# Mutating an antibody Fv against an extradiol ring-cleavage dioxygenase LigAB LigA subunit domain-containing protein

Target, from Pseudomonadota: MSELKRLLIDLAEQPDLQKAYKADPEAVMRSYRLSEEAIAAMLAKDVEAIKRLSGLDSIRSNGTVQAHDYR

Starting Fv, numbered sequentially along each chain: VH: QVQLQESGPGLVKPSETLSLTCTVSGGSLLTPFRSWGWIRQPPGKGLEWIGSIDHSETTYYNPSLKSRVTISVDTSKNQFSLKMNSMTAADTAVYYCARLFKVPSPDDRSLYSYAIDYWGQGTLVTVSS VL: QSALTQPPSVSGAPGQRVAISCTGSSAFIGDGNDFHWYQQLPRTAPKLLIYGNNIRYSGVPDRFSGSQSGTSASLVITGLQPEDEADYFCQSYERSNRRIVFGTGTKVTVL

Backbone model:
């Protein structure tokens, strides 16, 4: 599982992580060892890049970017 | 746009206490995944970590300095501070405040290290009569 | 006390490759130790270049790369530029003492 996919799933499942992400998205993303490309895509909310980099088919972006319908 | 700015005296007499403050702008101090620290560098020499404080206000100190160092946080001013007692000429250095983040091991995410993604400009502290 | 040893200096001509080693003592053996690298230009604060052994920080050119094997790490600069002339420090974390440890530093000279 890519680290970006893991973060997106954890953001969907963990309210405390979402709160930490909203306060400091870069600290959270670097603590997942994300690449610069992945971090830039997340900060920009670039859904198509996030799908490509994570391998997830569906991403929710109307708040904190997170995995959607991933089971 | 996080900025860190050291403030405090540039000259300290031997045996006195150094007090430095780091003002953080563009971000909050007590957030998960962040720690805040002090590093010093004697002129023309290497870097020495002094200590850090995490989001739970737990402090960690360099064992070689622990007996004379205190780091604290003032959230109302978004500042963290260093006090170092019993200053000597050997303590003359540029003092940096710093923002840290956790770096989990790729092999075991329960193990981690710390890296420093933001440094203040540094302030020279000279210990002299 | 644990140490991270670096060569005092390395040099190269513009366009060449230089490598900087960072060798830890036994206190850093095992346990997923990560190495981080900082560049310090003259009269400035250090800046983060590489963290987690090989992850380039935001804005760092891809001519900078890092690697790790055991208790040793390496920073490589390819296509050496005049602006790369600086001091470079490795850094790791000693878990047993919960302390941050910096390397001895390497001066890179561009000929």
């Amino acid at each position: 599982m890519s680290e970006l996919k893991r973060l997106l799933i954890d953001l969907a499942e963990q309210p405390d992580l979402q709160k930490a992400y909203k306060a400091d998205p870069e600290a959270v993303m670097r603590s997942y060892r994300l690449s610069e490309e992945a971090i830039a895509a997340m900060l920009a909310k670039d859904v198509e890049a996030i799908k490509r980099l994570s391998g997830l088919d569906s991403i929710r972006s109307n708040g904190t970017v997170q995995a959607h319908d991933y089971r | 746009q996080v900025q860190l700015q050291e403030s405090g005296p540039g000259l300290v007499k031997p045996s006195e206490t150094l007090s430095l403050t780091c003002t953080v702008s563009g971000g909050s101090l007590l957030t998960p995944f962040r720690s805040w620290g002090w590093i010093r560098q004697p002129p023309g020499k290497g870097l020495e970590w002094i200590g850090s404080i995490d989001h739970s206000e737990t402090t960690y100190y360099n064992p070689s300095l622990k007996s004379r160092v205190t780091i604290s946080v003032d959230t109302s001013k978004n500042q963290f501070s260093l006090k170092m007692n019993s200053m000597t000429a050997a303590d003359t250095a540029v003092y940096y405040c710093a923002r840290l983040f956790k770096v989990p091991s790729p092999d075991d995410r329960s193990l981690y290290s710390y890296a420093i993604d933001y440094w203040g400009q540094g302030t020279l502290v000279t210990v002299s009569s | 006390q644990s140490a991270l040893t670096q060569p005092p200096s390395v040099s190269g001509a513009p366009g060449q490759r230089v490598a900087i080693s960072c060798t830890g003592s036994s206190a850093f053996i095992g346990d997923g130790n990560d190495f981080h690298w900082y560049q310090q230009l003259p009269r400035t604060a250090p800046k983060l270049l590489i963290y987690g052994n090989n992850i380039r920080y935001s804005g760092v050119p891809d001519r900078f790369s890092g690697s790790q094997s055991g208790t040793s790490a390496s920073l490589v600069i390819t296509g050496l530029q005049p602006e790369d002339e600086a001091d470079y420090f490795c850094q790791s974390y000693e878990r047993s003492n919960r302390r941050i440890v910096f390397g001895t530093g390497t001066k890179v000279t561009v000929l």

Every structure and binding effect described here comes from computational prediction, not from measurement.

## Round 1: light Tyr51 to Phe

Let's talk about light Tyr51 to Phe. It badly hurt predicted binding. This framework tyrosine had rested against target Arg30, and with Phe the antibody could no longer be placed reliably. Only a hydroxyl was removed, so that group may matter, although the starting contacts did not show why. Tyr51 stayed.

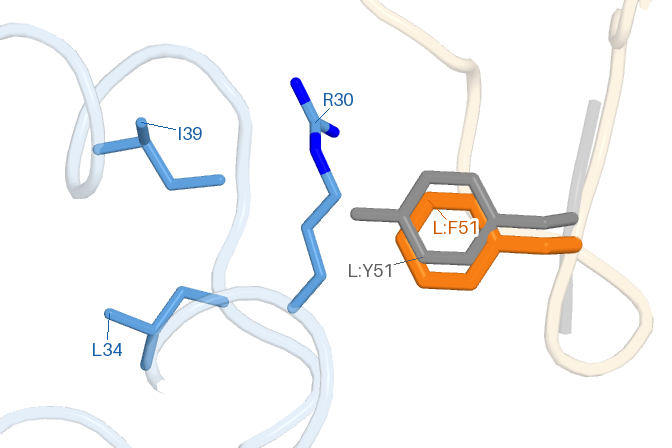
Light Tyr51 to Phe near target Arg30, Leu34 and Ile39, with the old side chain gray, the new one orange and target residues blue. Here and below, any dashes link polar atoms that lie close in one sampled model; the discussion ignores those that don't recur across predictions.

## Round 2: heavy Phe101 to Tyr and light Asn54 to Gly

Relative to the best design so far, heavy Phe101 to Tyr with light Asn54 to Gly greatly weakened the predicted association. In CDR-H3, Tyr101 lay against target Arg30 just as Phe had. In CDR-L2, Asn54 had only grazed target Arg33, and Gly made no lasting contact. These small differences did not explain the drop or single out either mutation. Both were discarded.

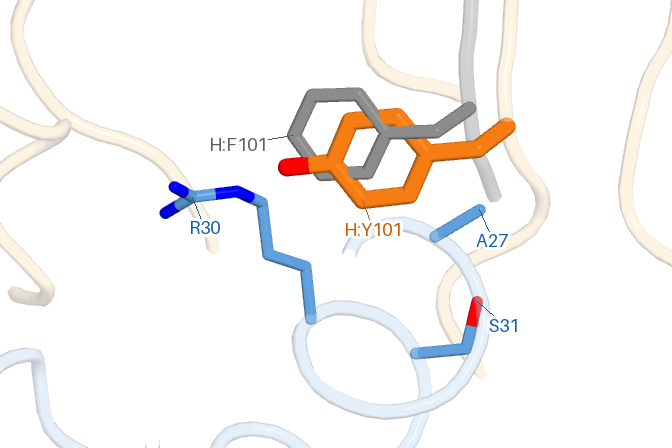
Heavy Phe101 to Tyr, with target Ala27, Arg30 and Ser31.

## Round 3: light Tyr57 to Gln

The consequence of light Tyr57 to Gln was much weaker predicted binding. The CDR-L2 ring had leaned on target Arg30, whereas Gln hydrogen-bonded to it. That arginine also gained a salt bridge with heavy Asp117 but came close to the like-charged heavy Arg34. Aromatic faces suit arginine's flat, positive end, and the new polar contacts apparently could not replace one. Tyr57 was retained.

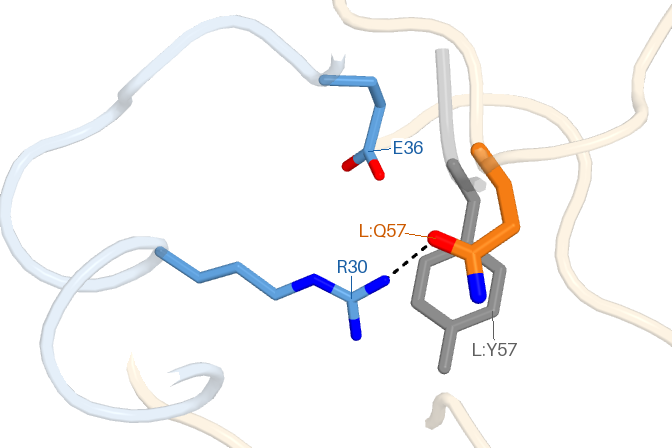
Light Tyr57 to Gln, with target Arg30 and Glu36.

## Round 4: heavy Lys102 to Thr

Here heavy Lys102 to Thr kept predicted binding about steady. A backbone hydrogen bond from this CDR-H3 residue to target Ser31 gave way to faint contact with Arg30 and Ser31. Heavy Phe33 lost target Leu17 and Ala20, while heavy Pro104 settled against target Arg33 and light Tyr51 hydrogen-bonded to target Glu36. The gains and losses may have cancelled, and Thr was not adopted.

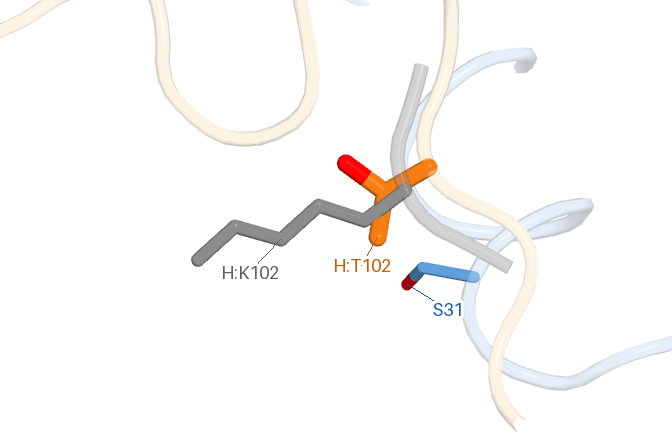
Heavy Lys102 to Thr beside target Ser31.

## Round 5: heavy Pro32 to Leu

Looking at heavy Pro32 to Leu, the predicted verdict was neutral. Both side chains touched target Ala20 from CDR-H1, suggesting that this small nonpolar contact did not depend on proline's rigid ring. With nothing gained, Pro32 remained.

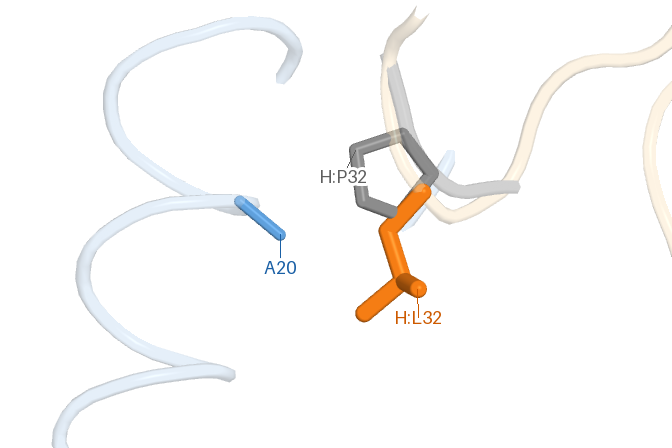
Heavy Pro32 to Leu beside target Ala20.

## Round 6: heavy Leu100 to Ala and heavy Lys102 to Ile

Next came heavy Leu100 to Ala with heavy Lys102 to Ile. The pair sharply hurt predicted binding and left no dependable model of the complex. Leu100 had made no sustained target contact, while Lys102 had supplied the backbone hydrogen bond to target Ser31. Shrinking one side chain and branching another could have disturbed CDR-H3, but their effects could not be separated here. Neither was kept.

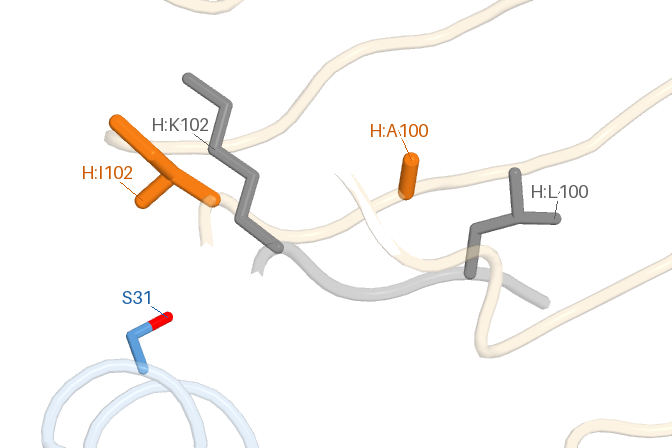
Heavy Lys102 to Ile and heavy Leu100 to Ala, with target Ser31.

## Round 7: heavy Arg34 to Gln

Compared with the best design so far, heavy Arg34 to Gln severely weakened the predicted association. This CDR-H1 arginine had lain against target Asp24 and Ala27 and formed a salt bridge with Asp24. With Gln, the binding arrangement became uncertain. Gln is shorter and uncharged, so the lost charge pair was a likely cause. Arg34 stayed.

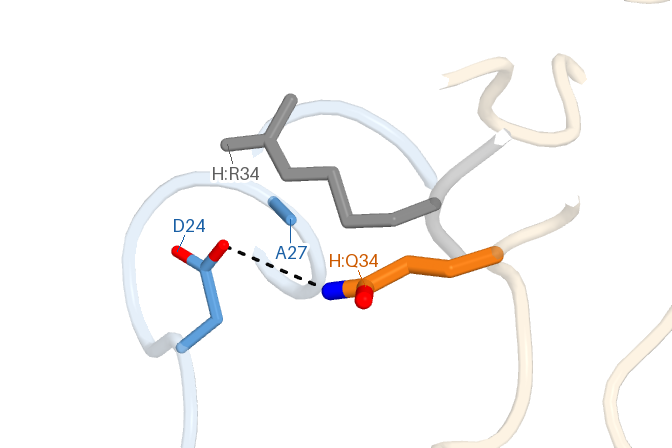
Heavy Arg34 to Gln, with target Asp24 and Ala27.

## Round 8: light Ile55 to Gln

Light Ile55 to Gln resulted in weaker predicted binding. Ile had nestled against target Arg33 from CDR-L2, while Gln instead hydrogen-bonded to the backbone of target Leu34. Heavy Pro104 picked up contact with Arg33. A polar amide may be a poor fit here, since a surface hydrogen bond often just replaces one to water. Gln was dropped.

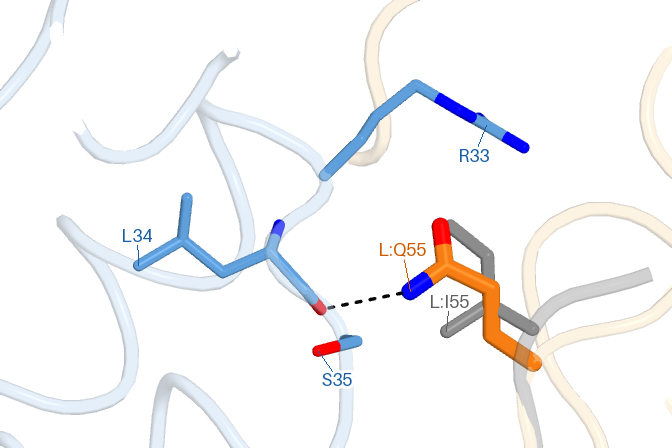
Light Ile55 to Gln, with target Arg33, Leu34 and Ser35.

## Round 9: heavy Leu111 to Pro and light Ile55 to Val

Here heavy Leu111 to Pro with light Ile55 to Val lowered predicted binding steeply, and no trustworthy placement emerged. Leu111 had no regular target contact, but proline restricts the backbone and might have reshaped CDR-H3. Val shortened the side chain that had touched target Arg33. Neither mutation could be blamed alone, and the pair was set aside.

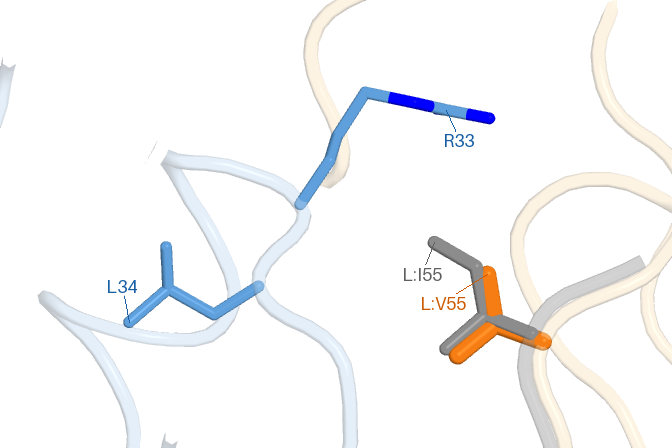
Light Ile55 to Val, with target Arg33 and Leu34.

## Round 10: light Tyr57 to Trp

For light Tyr57 to Trp, the predicted verdict was favorable. Trp lay against target Arg30 as Tyr had, and its broader, electron-rich ring plausibly covered the arginine better. That fitted round 3, where removing the ring was costly. The Trp57 variant became the best design so far.

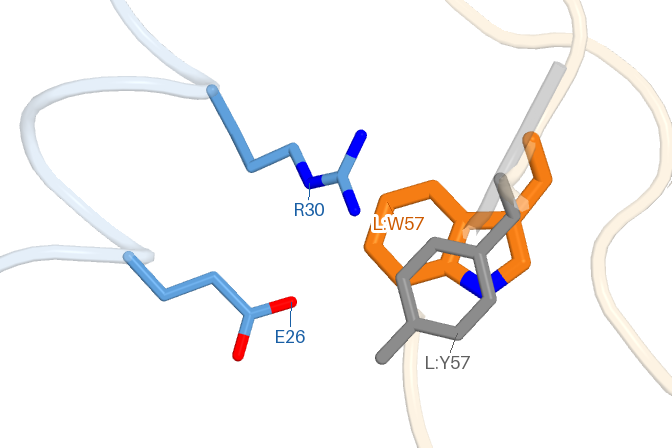
Light Tyr57 to Trp, with target Glu26 and Arg30.

## Round 11: heavy Arg109 to Pro and light Trp57 to Tyr

Let's turn to heavy Arg109 to Pro with light Trp57 to Tyr. Together they hurt predicted binding. Arg109 in CDR-H3 had touched target Tyr32 while sitting near the like-charged target Arg6, and Pro made no persistent contact. Tyr57 still met target Arg30. Undoing the previous gain could account for the decline, so the effect of Pro109 remained unclear. Arg109 and Trp57 were retained.

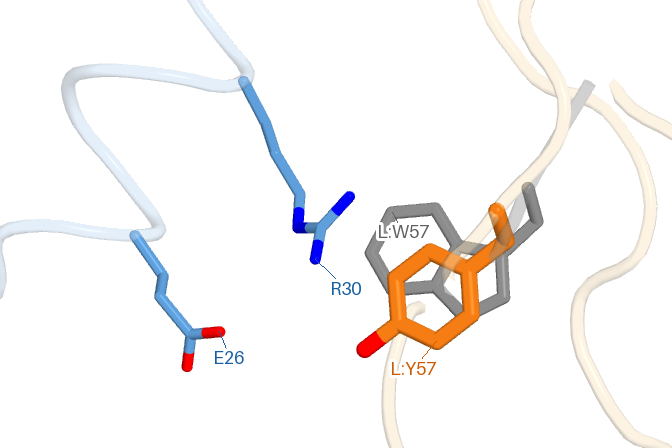
Light Trp57 to Tyr, with target Glu26 and Arg30.

## Round 12: heavy Arg34 to Leu and light Tyr51 to Asp

Against the best design so far, heavy Arg34 to Leu with light Tyr51 to Asp greatly weakened the predicted association. The complex could not be modelled with any certainty. Leu could not form the salt bridge to target Asp24, and Asp lacked the ring that had met target Arg30. Both positions had already proved sensitive individually, so either mutation could have been responsible. Both were rejected.

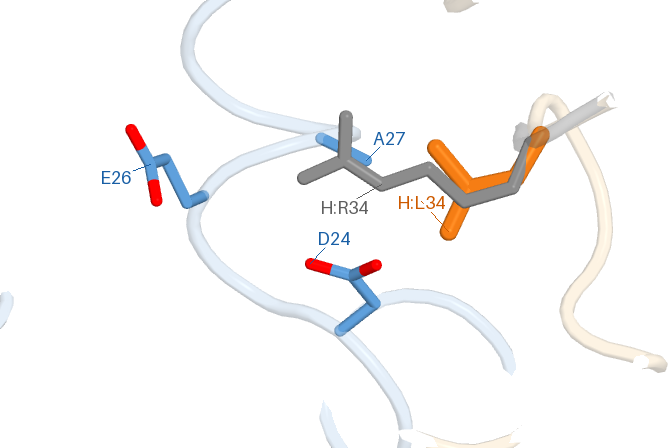
Heavy Arg34 to Leu, laid onto the earlier design's pose, with target Asp24, Glu26 and Ala27.

## Round 13: light Asp34 to Tyr and light Tyr51 to Asp

The consequence of light Asp34 to Tyr with light Tyr51 to Asp was far weaker predicted binding, again without a reliable placement. Tyr34 removed the CDR-L1 charge that had paired with target Arg33, and Asp51 removed the ring beside target Arg30. Offering Arg30 an opposite charge did not rescue the pair, though neither mutation was isolated. Neither went forward.

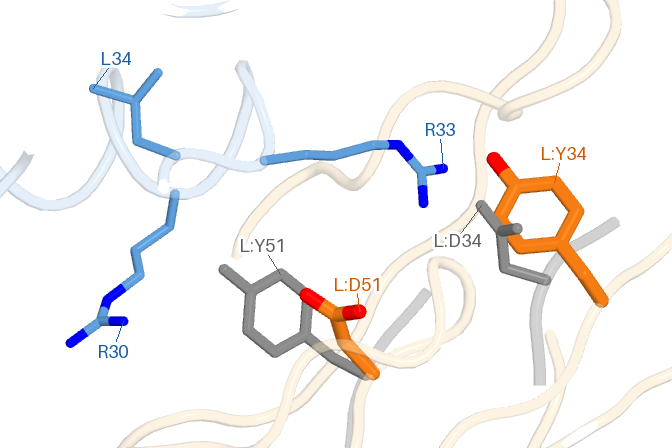
Light Tyr51 to Asp and light Asp34 to Tyr, laid onto the earlier design's pose, with target Arg30, Arg33 and Leu34.

## Round 14: heavy Lys102 to Ile

Here heavy Lys102 to Ile, on its own, lowered predicted binding sharply. The backbone hydrogen bond to target Ser31 was replaced by glancing contact with Arg30 and Ser31. Heavy Arg109 shifted from target Tyr32 to Arg6, and light Tyr51 gained hydrogen bonds to target Arg30 and Glu36.

Thr102 had lost the same backbone bond without a penalty, so that loss alone was no explanation. Perhaps the position tolerated a polar side chain better than a hydrophobic one, though Thr was tested before Trp57 was introduced. Lys102 stayed.

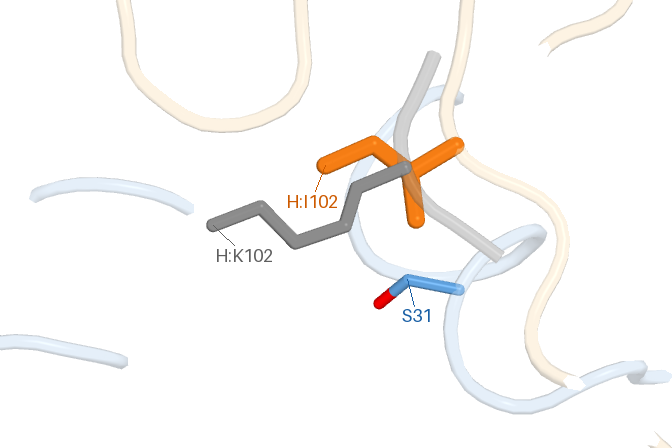
Heavy Lys102 to Ile beside target Ser31.

## Round 15: heavy Pro104 to Leu and light Ile55 to Val

Looking at heavy Pro104 to Leu with light Ile55 to Val, the predicted verdict was favorable. In CDR-H3, Leu104 kept proline's contact with target Ser31 and its backbone hydrogen bond to target Arg33. It also reached target Tyr32 and formed a backbone-to-backbone hydrogen bond with Ser31. Unlike proline, leucine has a backbone NH to donate, which could explain that bond.

Light Val55 only brushed target Arg33, but heavy Val103 now lay against it, and heavy Arg109 gained a salt bridge with target Asp10. The new contacts pointed toward Leu104, although neither mutation was tested alone. Both were carried forward in the new best design so far.

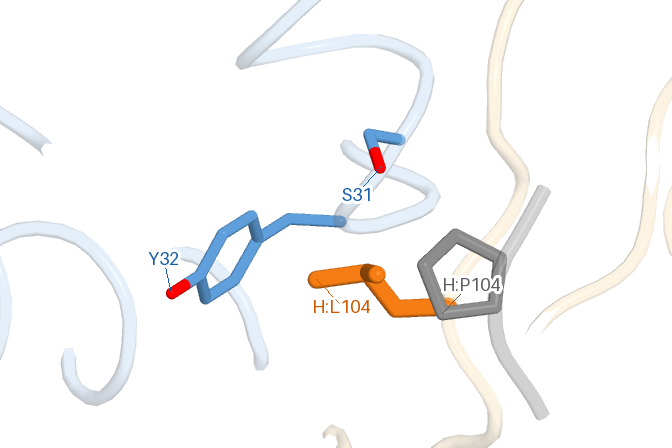
Heavy Pro104 to Leu, with target Ser31 and Tyr32.

## Round 16: light Phe28 to Ile and light Trp57 to Tyr

Now consider light Phe28 to Ile with light Trp57 to Tyr. The pair left predicted binding about unchanged. Position 28 in CDR-L1 made no lasting target contact either way, and Tyr57 still rested on target Arg30. Light Val55 closed in on target Arg33, heavy Lys102 lost its bond to target Ser31, and heavy Asp117 moved away from the like-charged target Glu26. Trp's advantage may have been smaller in this background, or offset by Ile28. The pair was not adopted.

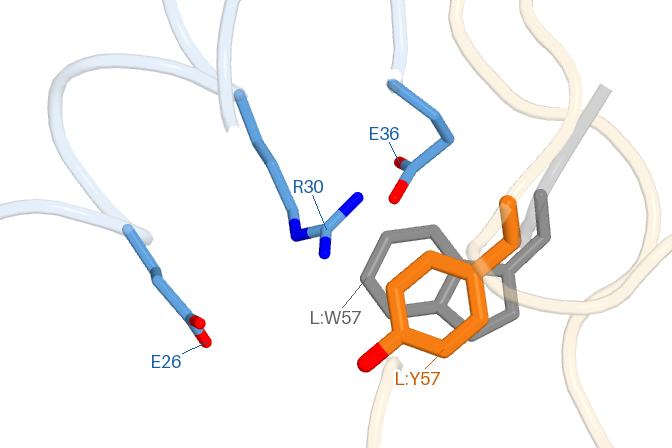
Light Trp57 to Tyr, with target Glu26, Arg30 and Glu36.

## What this target wants from a binder

The best design overall came from round 15 and carried heavy Pro104 to Leu, light Ile55 to Val and light Tyr57 to Trp. It was predicted to bind far better than the start, with a confidently modelled interface.

Final Fv: VH: QVQLQESGPGLVKPSETLSLTCTVSGGSLLTPFRSWGWIRQPPGKGLEWIGSIDHSETTYYNPSLKSRVTISVDTSKNQFSLKMNSMTAADTAVYYCARLFKVLSPDDRSLYSYAIDYWGQGTLVTVSS VL: QSALTQPPSVSGAPGQRVAISCTGSSAFIGDGNDFHWYQQLPRTAPKLLIYGNNVRWSGVPDRFSGSQSGTSASLVITGLQPEDEADYFCQSYERSNRRIVFGTGTKVTVL

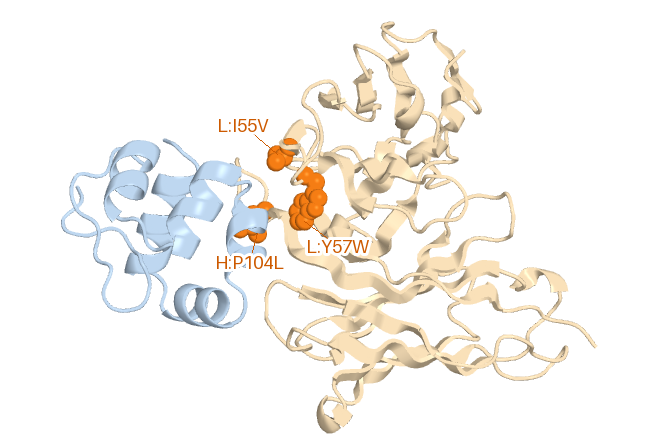
The final complex, with the target pale blue, the binder pale orange and side chains that differ from the start as orange spheres.

The predictions favored aromatic rings around target Arg30: heavy Phe101, light Tyr51 and light Trp57, with Tyr a workable alternative at 57. They also favored heavy Arg34 opposite target Asp24. Light Asp34 paired with target Arg33 and heavy Arg109 with target Asp10, though neither was mutated alone.

Along target Ser31 to Arg33, the favored design used CDR-H3 backbone hydrogen bonds and the nonpolar heavy Val103 and Leu104, with a small aliphatic residue at light 55. Heavy Phe33, never varied, covered the largely nonpolar patch around target Leu17, Ala20, Ala27 and Val28, while neighboring heavy position 32 accepted Pro or Leu.

The predictions argued against replacing light Tyr51 even with Phe, removing the charge at heavy 34, or putting Ile at heavy 102. They also disfavored Gln at light 55 or 57, where a new hydrogen bond did not make up for the nonpolar or aromatic side chain it replaced.